# Mutating a nanobody against the repressor CopY

The starting design is a nanobody (VHH) that sits across a mostly helical surface of CopY, a bacterial transcriptional repressor. None of these binders has been made or tested; all structures and binding effects are computed.

Target sequence: MSRPAGEELSRRERQMMDVVYRLGRATAADVQQAIPDPPSYSAVRAILRILEEKGHLKHEQDGPRYVFLPKVSRERARRSALRQLVQTFFEGSTAQAVAALLGEPDAKLSDEEIGRLAILIAQARKEDR

Starting binder sequence: QVQLQESGGGLVQAGGSLRLSCAASGRTISGYTMGWFRQAPGKEREFVAAISPIGGPTKYVDSVKGRFTISRDNSKNTVYLEMNSLKPEDTAVYYCGAQSILFLGPLTVESYAYWGQGTQVTVSS

Backbone model:
Amino acid sequence: MSRPAGEELSRRERQMMDVVYRLGRATAADVQQAIPDPPSYSAVRAILRILEEKGHLKHEQDGPRYVFLPKVSRERARRSALRQLVQTFFEGSTAQAVAALLGEPDAKLSDEEIGRLAILIAQARKEDR
Amino acid sequence: QVQLQESGGGLVQAGGSLRLSCAASGRTISGYTMGWFRQAPGKEREFVAAISPIGGPTKYVDSVKGRFTISRDNSKNTVYLEMNSLKPEDTAVYYCGAQSILFLGPLTVESYAYWGQGTQVTVSS
């Protein structure tokens, strides 16, 4: 997957995608509550439907309401985001990014993000064997 | 919900220094590319500086390189902009912004999802 993250998204769409990925599963009410100075409930619902039409979200029915989920898995999205971060700040060098992470004692990465980075480090080290 | 509040602005003579702070609350800044933008009267908001959410790498607009330094203190959930050798053309409202790590994009106004309310910096000649 090489879809440029966020290139076609508006500011509100970015906020809502951020919320859905963070929560994993979100109703329109959950999204509205989680973003600052939110639009109306009906506007949130409309934007979530647009994100679904654009292929960024899917929904499941949980009783009387829709629950929105990312169409691209969190793992794949995190991998893409890390690659973009490496391009922006580390001149495309995964090794430099990993070295910086390991040298920063107070890095506040989630356990899941740390696990993904450990896998990438282990894969890179296998090439030396 | 991440909330950002800038402080530290004021009036300073050309050649002087100021240190801006951006205090974040609601969530930690570790999941965001933090940056500073500024808006001069009659102009569009423009990128000034950004700092990587991991390690220490930074990016600056050319006009402030060597004069401004962005830094972060994760224990205080705060980002700083140290501004030295200030010029009258640095006069602007300075905004702190956050760009979600999962939806990274160019270091532009359009790619930043969350903003503070701004702090005024005025550089007199």

Numbering is sequential along each chain, with no antibody scheme. The binder's CDR2 covers a hydrophobic patch formed by target Leu85, Phe89 and Phe90. CDR3 lays nonpolar side chains against target Met17, Tyr21 and Ala81, and hydrogen bonds to target Arg11, Arg14, Gln15 and Asp18. CDR1 reaches target Arg22. Each trial mutates the best design so far, called the reference.

## 1. Ser52 to Leu

Think of Ser52 to Leu as a predicted downgrade to binding. This CDR2 serine rests against target Phe89, and leucine also reaches target Leu85. However, binder Pro53 and Ile54 lose target Leu85, and binder Thr33 loses target Phe89, suggesting that the added bulk displaces its neighbours. The starting design remains the reference.

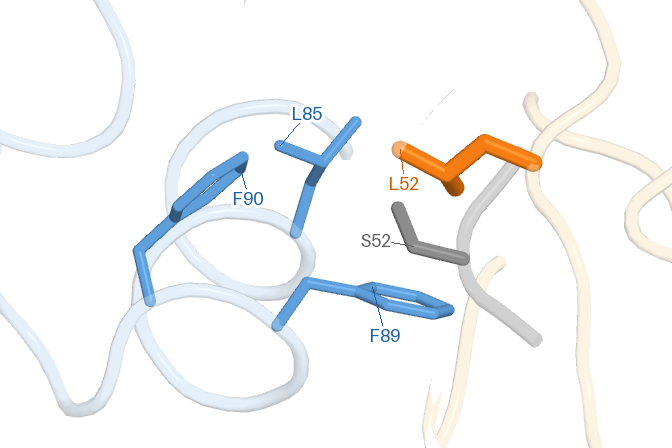
Ser52 to Leu, with the old side chain in gray, the new one in orange, and target Leu85, Phe89 and Phe90 in blue. Each close-up shows one of several predicted models, with close polar atoms joined by dashes; the text counts only contacts that most of the models share.

## 2. Ser52 to Ala

The Ser52 to Ala variant is predicted to keep about the binding strength of the reference. Alanine touches target Phe89 as serine does, so the hydroxyl appears dispensable against this ring. The mutation is not adopted here.

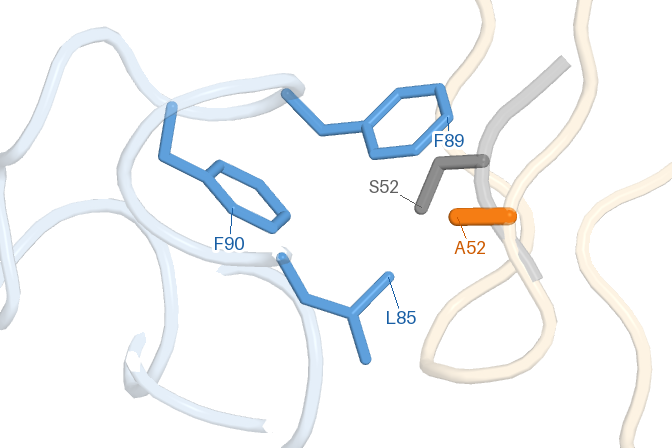
Ser52 to Ala beside target Leu85, Phe89 and Phe90.

## 3. Pro57 to Phe

The model says Pro57 to Phe leaves the interface about as strong as before. Both residues lie against target Phe89 and Phe90, and the new CDR2 ring extends to target Ala100 and Leu101. Binder Ile54 meanwhile loses target Leu85 and Phe90, which may cancel the gain. Proline stays.

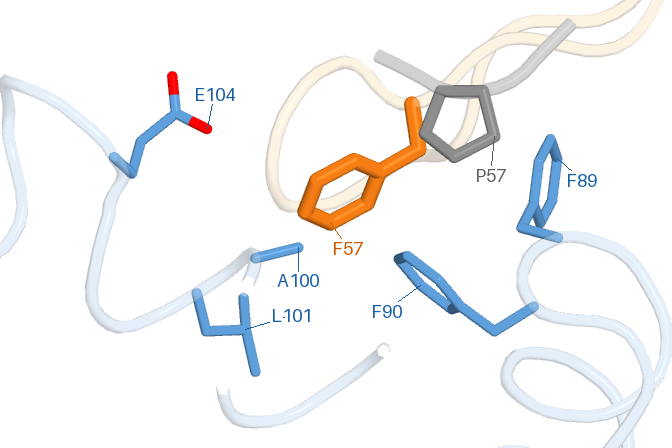
Pro57 to Phe with target Phe89, Phe90, Ala100 and Leu101.

## 4. Phe103 to Leu and Ser111 to His

Phe103 to Leu and Ser111 to His leave the binder's predicted hold on CopY tighter. In CDR3, Phe103 contacts target Leu9, Met17 and Tyr21, and its backbone hydrogen bonds to target Arg14; leucine retains only the methionine contact. Ser111 merely grazes target Arg14, whereas histidine settles against it. A ring can pack well on arginine, but neither mutation is tried alone, so the credit belongs to the pair. Both enter the reference.

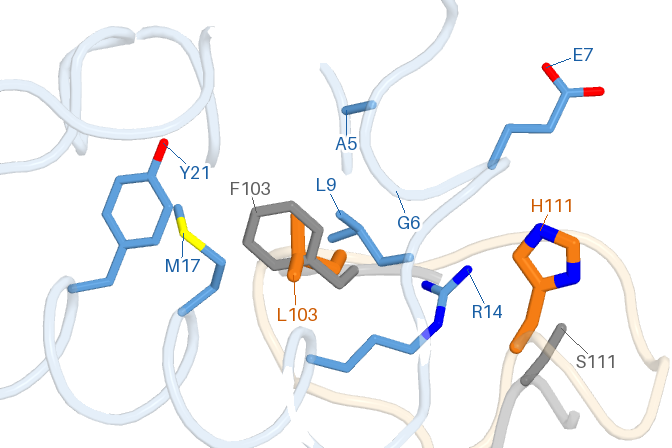
Phe103 to Leu and Ser111 to His with target Leu9, Arg14, Met17 and Tyr21.

## 5. Tyr114 to Thr

When Tyr114 to Thr is introduced, predicted binding is greatly weakened. This CDR3 tyrosine lies against target Gln15 and Pro36 and hydrogen bonds to target Asp18. Threonine makes no lasting contact, probably because it is too short, and the backbone of binder Ala113 loses its bond to target Gln15. Tyrosine stays.

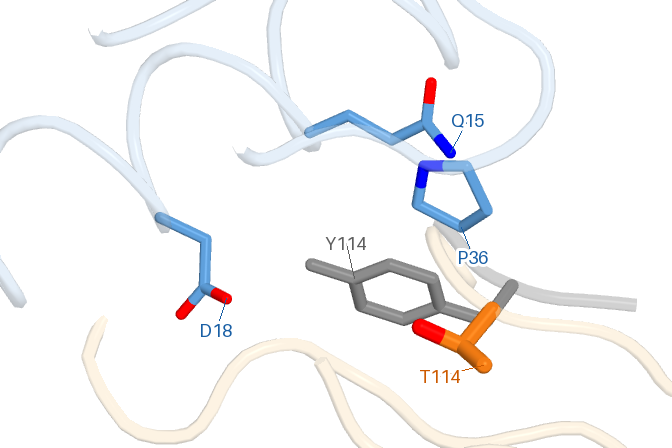
Tyr114 to Thr with target Gln15, Asp18 and Pro36.

## 6. Ser52 to Ala and Ser100 to Gly

If the binder takes on Ser52 to Ala and Ser100 to Gly, its engagement with CopY is expected to be enhanced. Alanine preserves the contact with target Phe89. In CDR3, glycine gives up serine's hydrogen bond to the backbone of target Arg14 and most of its contact with target Asp18, while binder Tyr32 gains packing and a hydrogen bond on that aspartate. Since Ala52 alone is neutral in the starting design, glycine is the likelier cause, perhaps by making room for Tyr32. Both are carried forward.

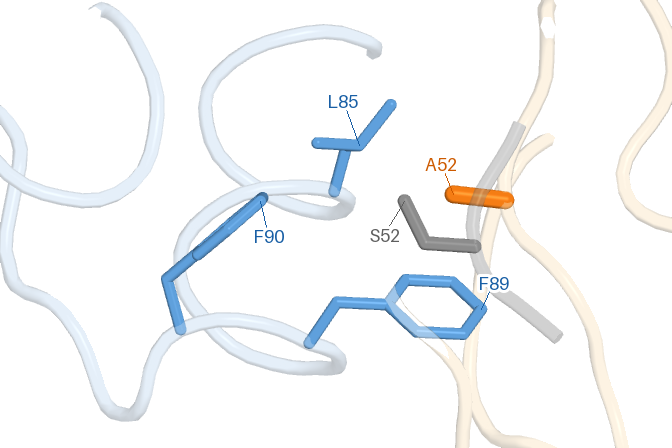
Ser52 to Ala near target Leu85, Phe89 and Phe90.

## 7. Leu102 to Arg and Tyr114 to Phe

Think of Leu102 to Arg with Tyr114 to Phe as a large downgrade to predicted binding. In the reference, CDR3's Leu102 rests on target Tyr21 and Arg78, and Tyr114 hydrogen bonds to target Asp18. The variant cannot be placed reliably, so repulsion from target Arg78 and loss of the tyrosine hydroxyl are only possible causes. Neither mutation is kept.

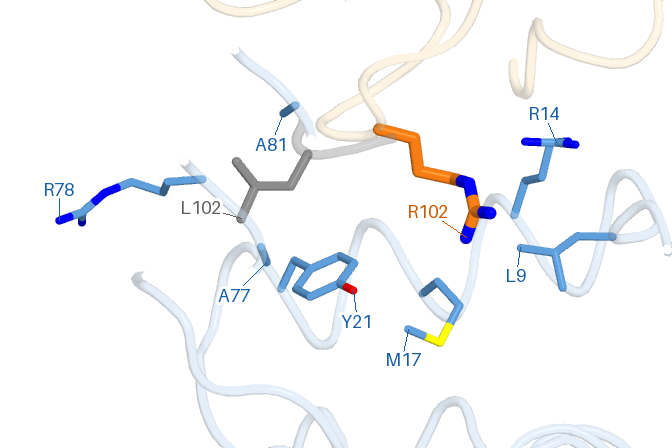
Leu102 to Arg, overlaid on the earlier design's pose, with target Tyr21, Ala77 and Arg78.

## 8. Pro57 to Gln and Leu102 to Gln

With Pro57 to Gln and Leu102 to Gln, the modelled interaction loses strength against the reference. Gln57 still meets target Phe89 and Phe90, while Gln102 keeps target Tyr21 but loses target Arg78. Each puts a polar amide where a nonpolar side chain packed, so either could pay a cost for shedding water. Both are dropped.

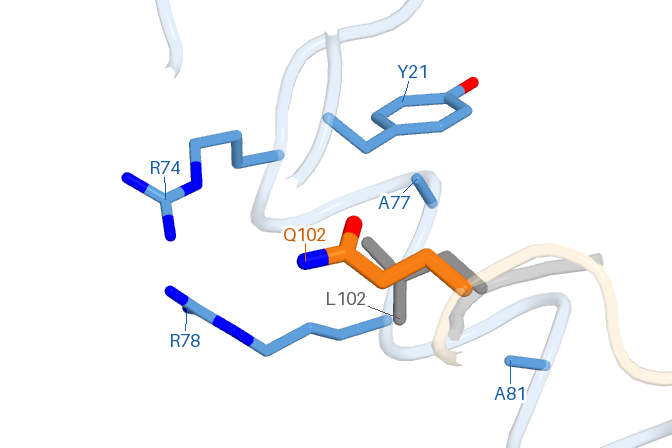
Leu102 to Gln with target Tyr21, Arg74, Ala77 and Arg78.

## 9. Ile101 to Ser and Leu107 to Val

The model says Ile101 to Ser with Leu107 to Val weakens the interface severely. In the reference, Ile101 touches target Asp18 and bonds to it through the backbone, while Leu107 leans on target Thr88. Shrinking both may leave CDR3 poorly supported, but the variant's position is too uncertain to tell. The reference is unchanged.

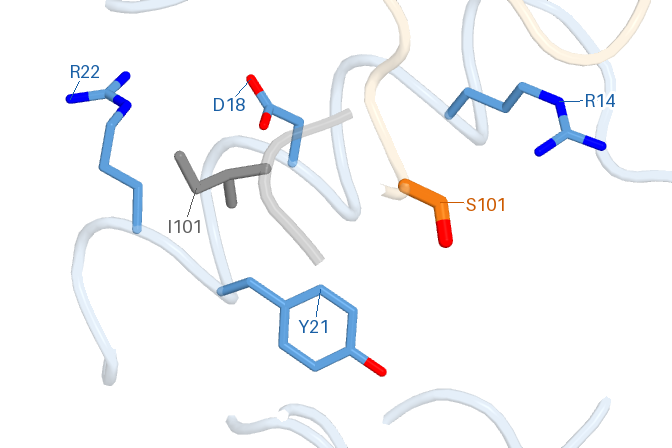
Ile101 to Ser, overlaid on the earlier design's pose, with target Arg14, Asp18, Tyr21 and Arg22.

## 10. Leu104 to Ala

Leu104 to Ala leaves the predicted hold on CopY about as it was. Alanine still contacts target Ala81 and Leu85, so a small nonpolar group seems sufficient at this CDR3 position. The reference keeps leucine.

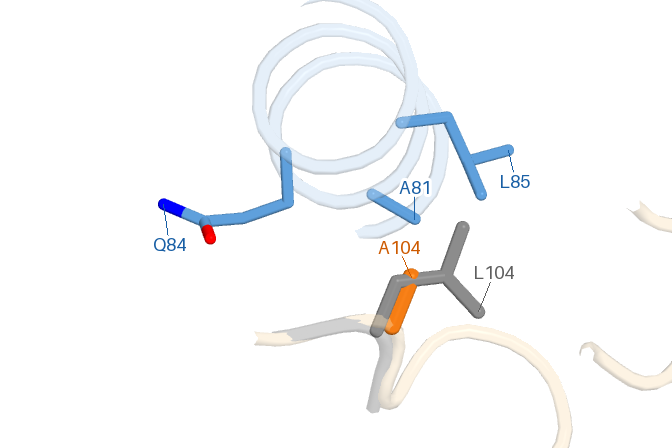
Leu104 to Ala with target Ala81, Gln84 and Leu85.

## 11. Leu102 to Trp and Leu107 to His

When Leu102 to Trp and Leu107 to His are introduced, computed binding is much weaker. The original leucines contact target Tyr21, Arg78 and Thr88. Tryptophan may be too bulky or histidine too polar, but there is no dependable pose to show which. Both leucines stay.

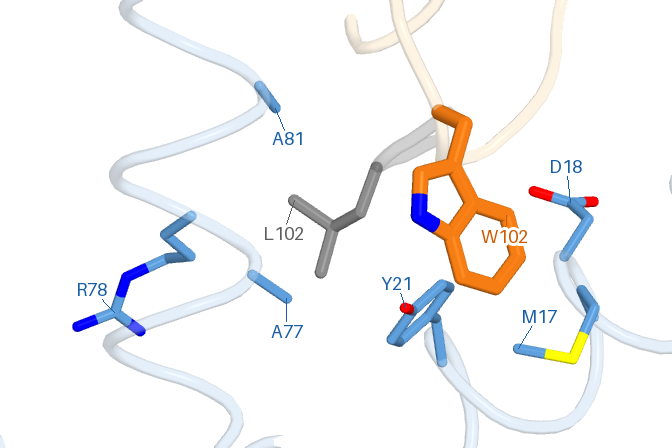
Leu102 to Trp, overlaid on the earlier design's pose, with target Tyr21, Ala77, Arg78 and Ala81.

## 12. Leu103 to Val and Leu107 to Ile

If the binder takes on Leu103 to Val and Leu107 to Ile, its engagement is expected to be badly impaired. Leu103 sits among target Arg14, Met17, Asp18 and Tyr21, whereas valine ends up at target Gln84 and Leu85. Ile107 lets go of target Thr88, and binder Tyr32 loses target Asp18. Both new residues branch next to the backbone, which may reshape the loop despite their similar chemistry. Neither is kept.

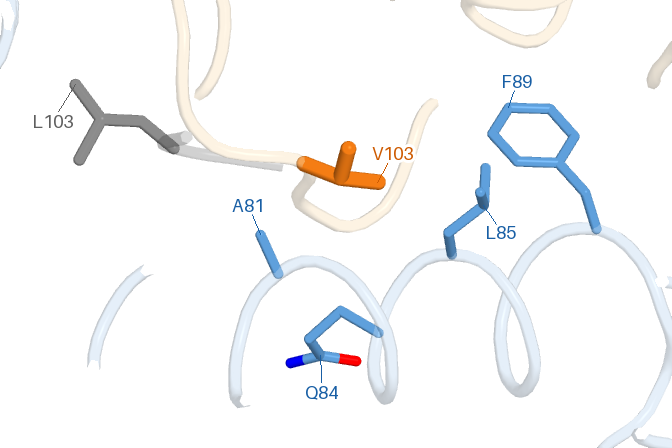
Leu103 to Val, with the old binder overlaid on the new pose, near target Ala81, Gln84, Leu85 and Phe89.

## 13. Leu107 to Phe and His111 to Gly

Think of Leu107 to Phe with His111 to Gly as a steep predicted downgrade. Phenylalanine keeps the contact with target Thr88, but glycine forfeits histidine's packing on target Arg14 and its hydrogen bond to target Glu8. Binder Tyr32 also parts from target Asp18, suggesting a wider shift that either mutation could cause. The reference stands.

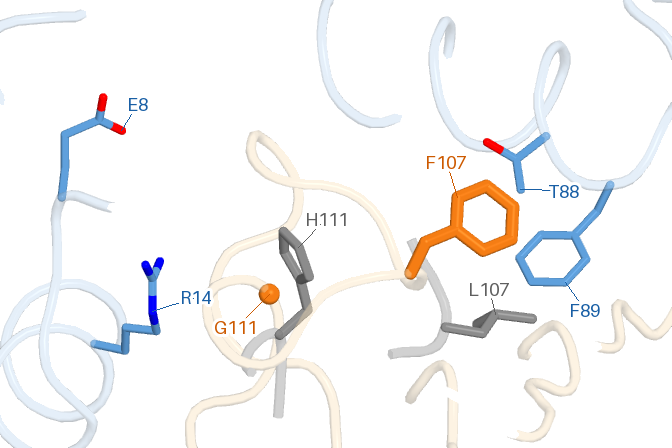
Leu107 to Phe and His111 to Gly with target Glu8, Arg14, Thr88 and Phe89.

## 14. Leu103 to Asp and Tyr114 to Asn

The variant with Leu103 to Asp and Tyr114 to Asn is predicted to lose much of the reference's binding strength. Both original residues touch target Asp18. Aspartate would bring a like charge near it, and asparagine probably lacks tyrosine's reach, though no trustworthy pose supports either explanation. Both are discarded.

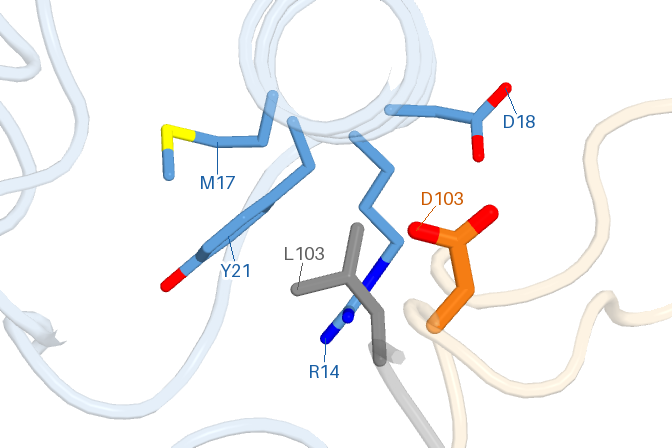
Leu103 to Asp with target Arg14, Met17, Asp18 and Tyr21.

## 15. Arg27 to Ile

The model says Arg27 to Ile strengthens the interface. This CDR1 arginine forms a salt bridge with target Asp18 and a hydrogen bond to the backbone of target Ala34, but lies close to the positive charge of target Arg22. Isoleucine packs there without a charge. Binder Tyr32 gains a hydrogen bond to target Arg22, and binder Val2 pairs backbones with target Ala34. Relief of repulsion, together with these bonds, plausibly outweighs the lost salt bridge. Ile27 joins the reference.

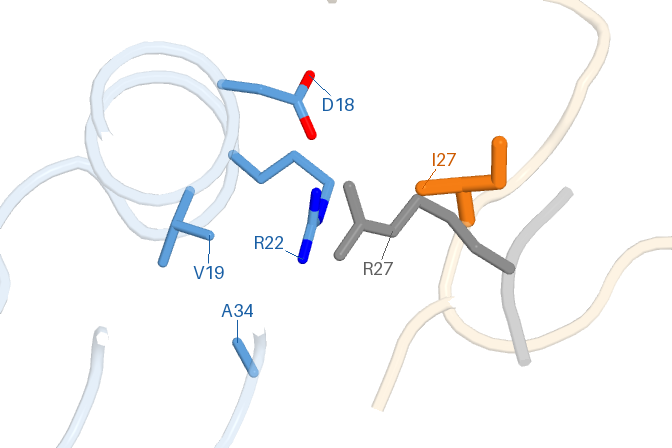
Arg27 to Ile with target Asp18, Val19, Arg22 and Ala34.

## 16. Gly100 to Gln

Gly100 to Gln leaves the predicted hold on CopY far looser. Glycine only brushes target Asp18, while glutamine presses against it and adds a hydrogen bond. In exchange, binder Ile101 loses its backbone bond to that aspartate and its packing on target Asp18 and Tyr21. As in trial 6, free space here seems worth more than a side-chain bond. Glycine stays.

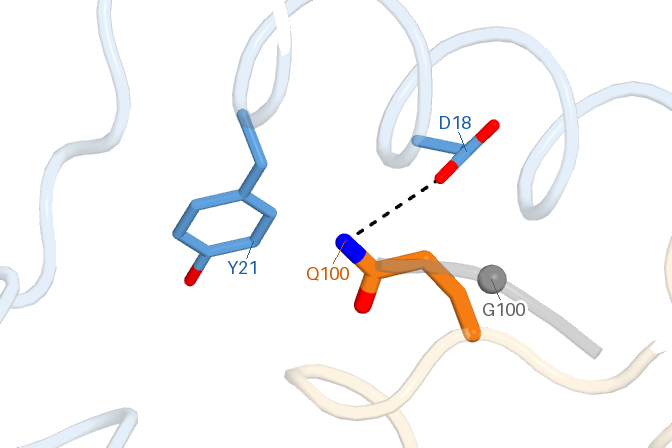
Gly100 to Gln with target Asp18 and Tyr21.

## 17. Ile51 to Tyr and Leu104 to Lys

When Ile51 to Tyr and Leu104 to Lys are introduced, predicted binding falls sharply. In CDR2, Ile51 only skims target Phe89, and tyrosine finds no stable partner. Lys104 leaves leucine's site on target Ala81 and Leu85 for a salt bridge with target Glu8, near the like charge of target Arg14. Binder Leu102 loses target Tyr21 and Ala77. The lysine may pull CDR3 out of place, although the tyrosine could contribute. Neither is kept.

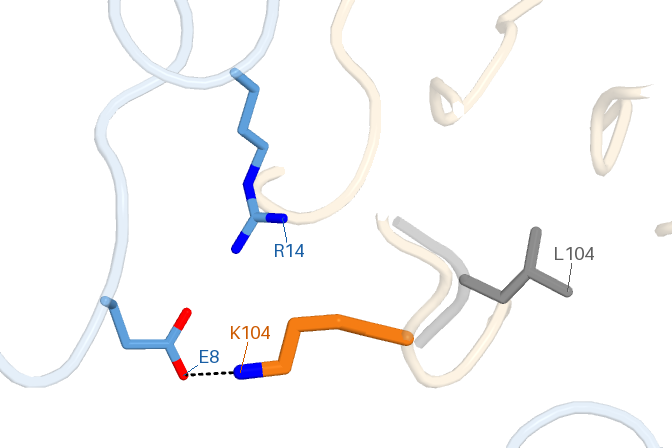
Leu104 to Lys, with the old binder overlaid on the new pose, near target Glu8 and Arg14.

## The final design

The best design comes from trial 15 and carries Arg27 to Ile, Ser52 to Ala, Ser100 to Gly, Phe103 to Leu and Ser111 to His. It is predicted to bind far better than the starting design, and its interface is modelled with confidence.

Final binder sequence: QVQLQESGGGLVQAGGSLRLSCAASGITISGYTMGWFRQAPGKEREFVAAIAPIGGPTKYVDSVKGRFTISRDNSKNTVYLEMNSLKPEDTAVYYCGAQGILLLGPLTVEHYAYWGQGTQVTVSS

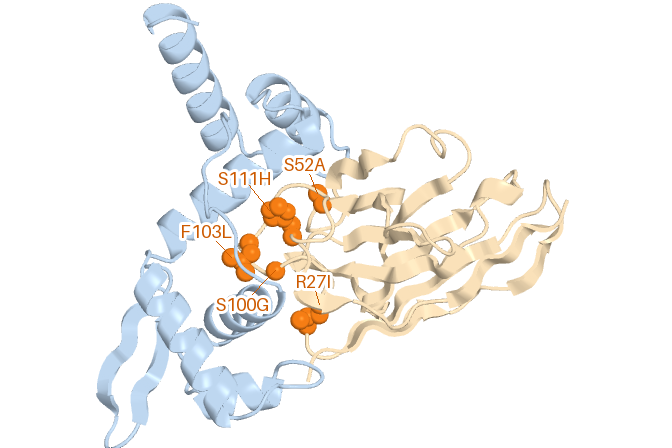
The final complex, with CopY in pale blue, the binder in pale orange, and side chains that differ from the start as orange spheres.

## What CopY wants from a binder

Around target Asp18 and Arg22, the predictions favor binder Tyr32 and Tyr114 as hydrogen-bonding partners, with an uncharged, nonpolar residue at binder position 27. Glycine at 100 appears to leave room for Tyr32 and the Ile101 backbone to reach the aspartate.

Along CDR3, they favor leucine at 102, 103 and 107, against target Met17, Tyr21, Arg78 and Thr88, and histidine at 111, against target Arg14, though this evidence all comes from paired mutations. Binder position 104 accepts leucine or alanine. Over target Phe89, binder position 52 does best when small, while 57 accepts proline or phenylalanine.

The predictions argue against bulk at binder positions 52 and 100, a short side chain at 114, and positive charge beside target Arg22. Less certainly, they disfavor charges at binder positions 102 to 104 and branching next to the backbone at 103 or 107.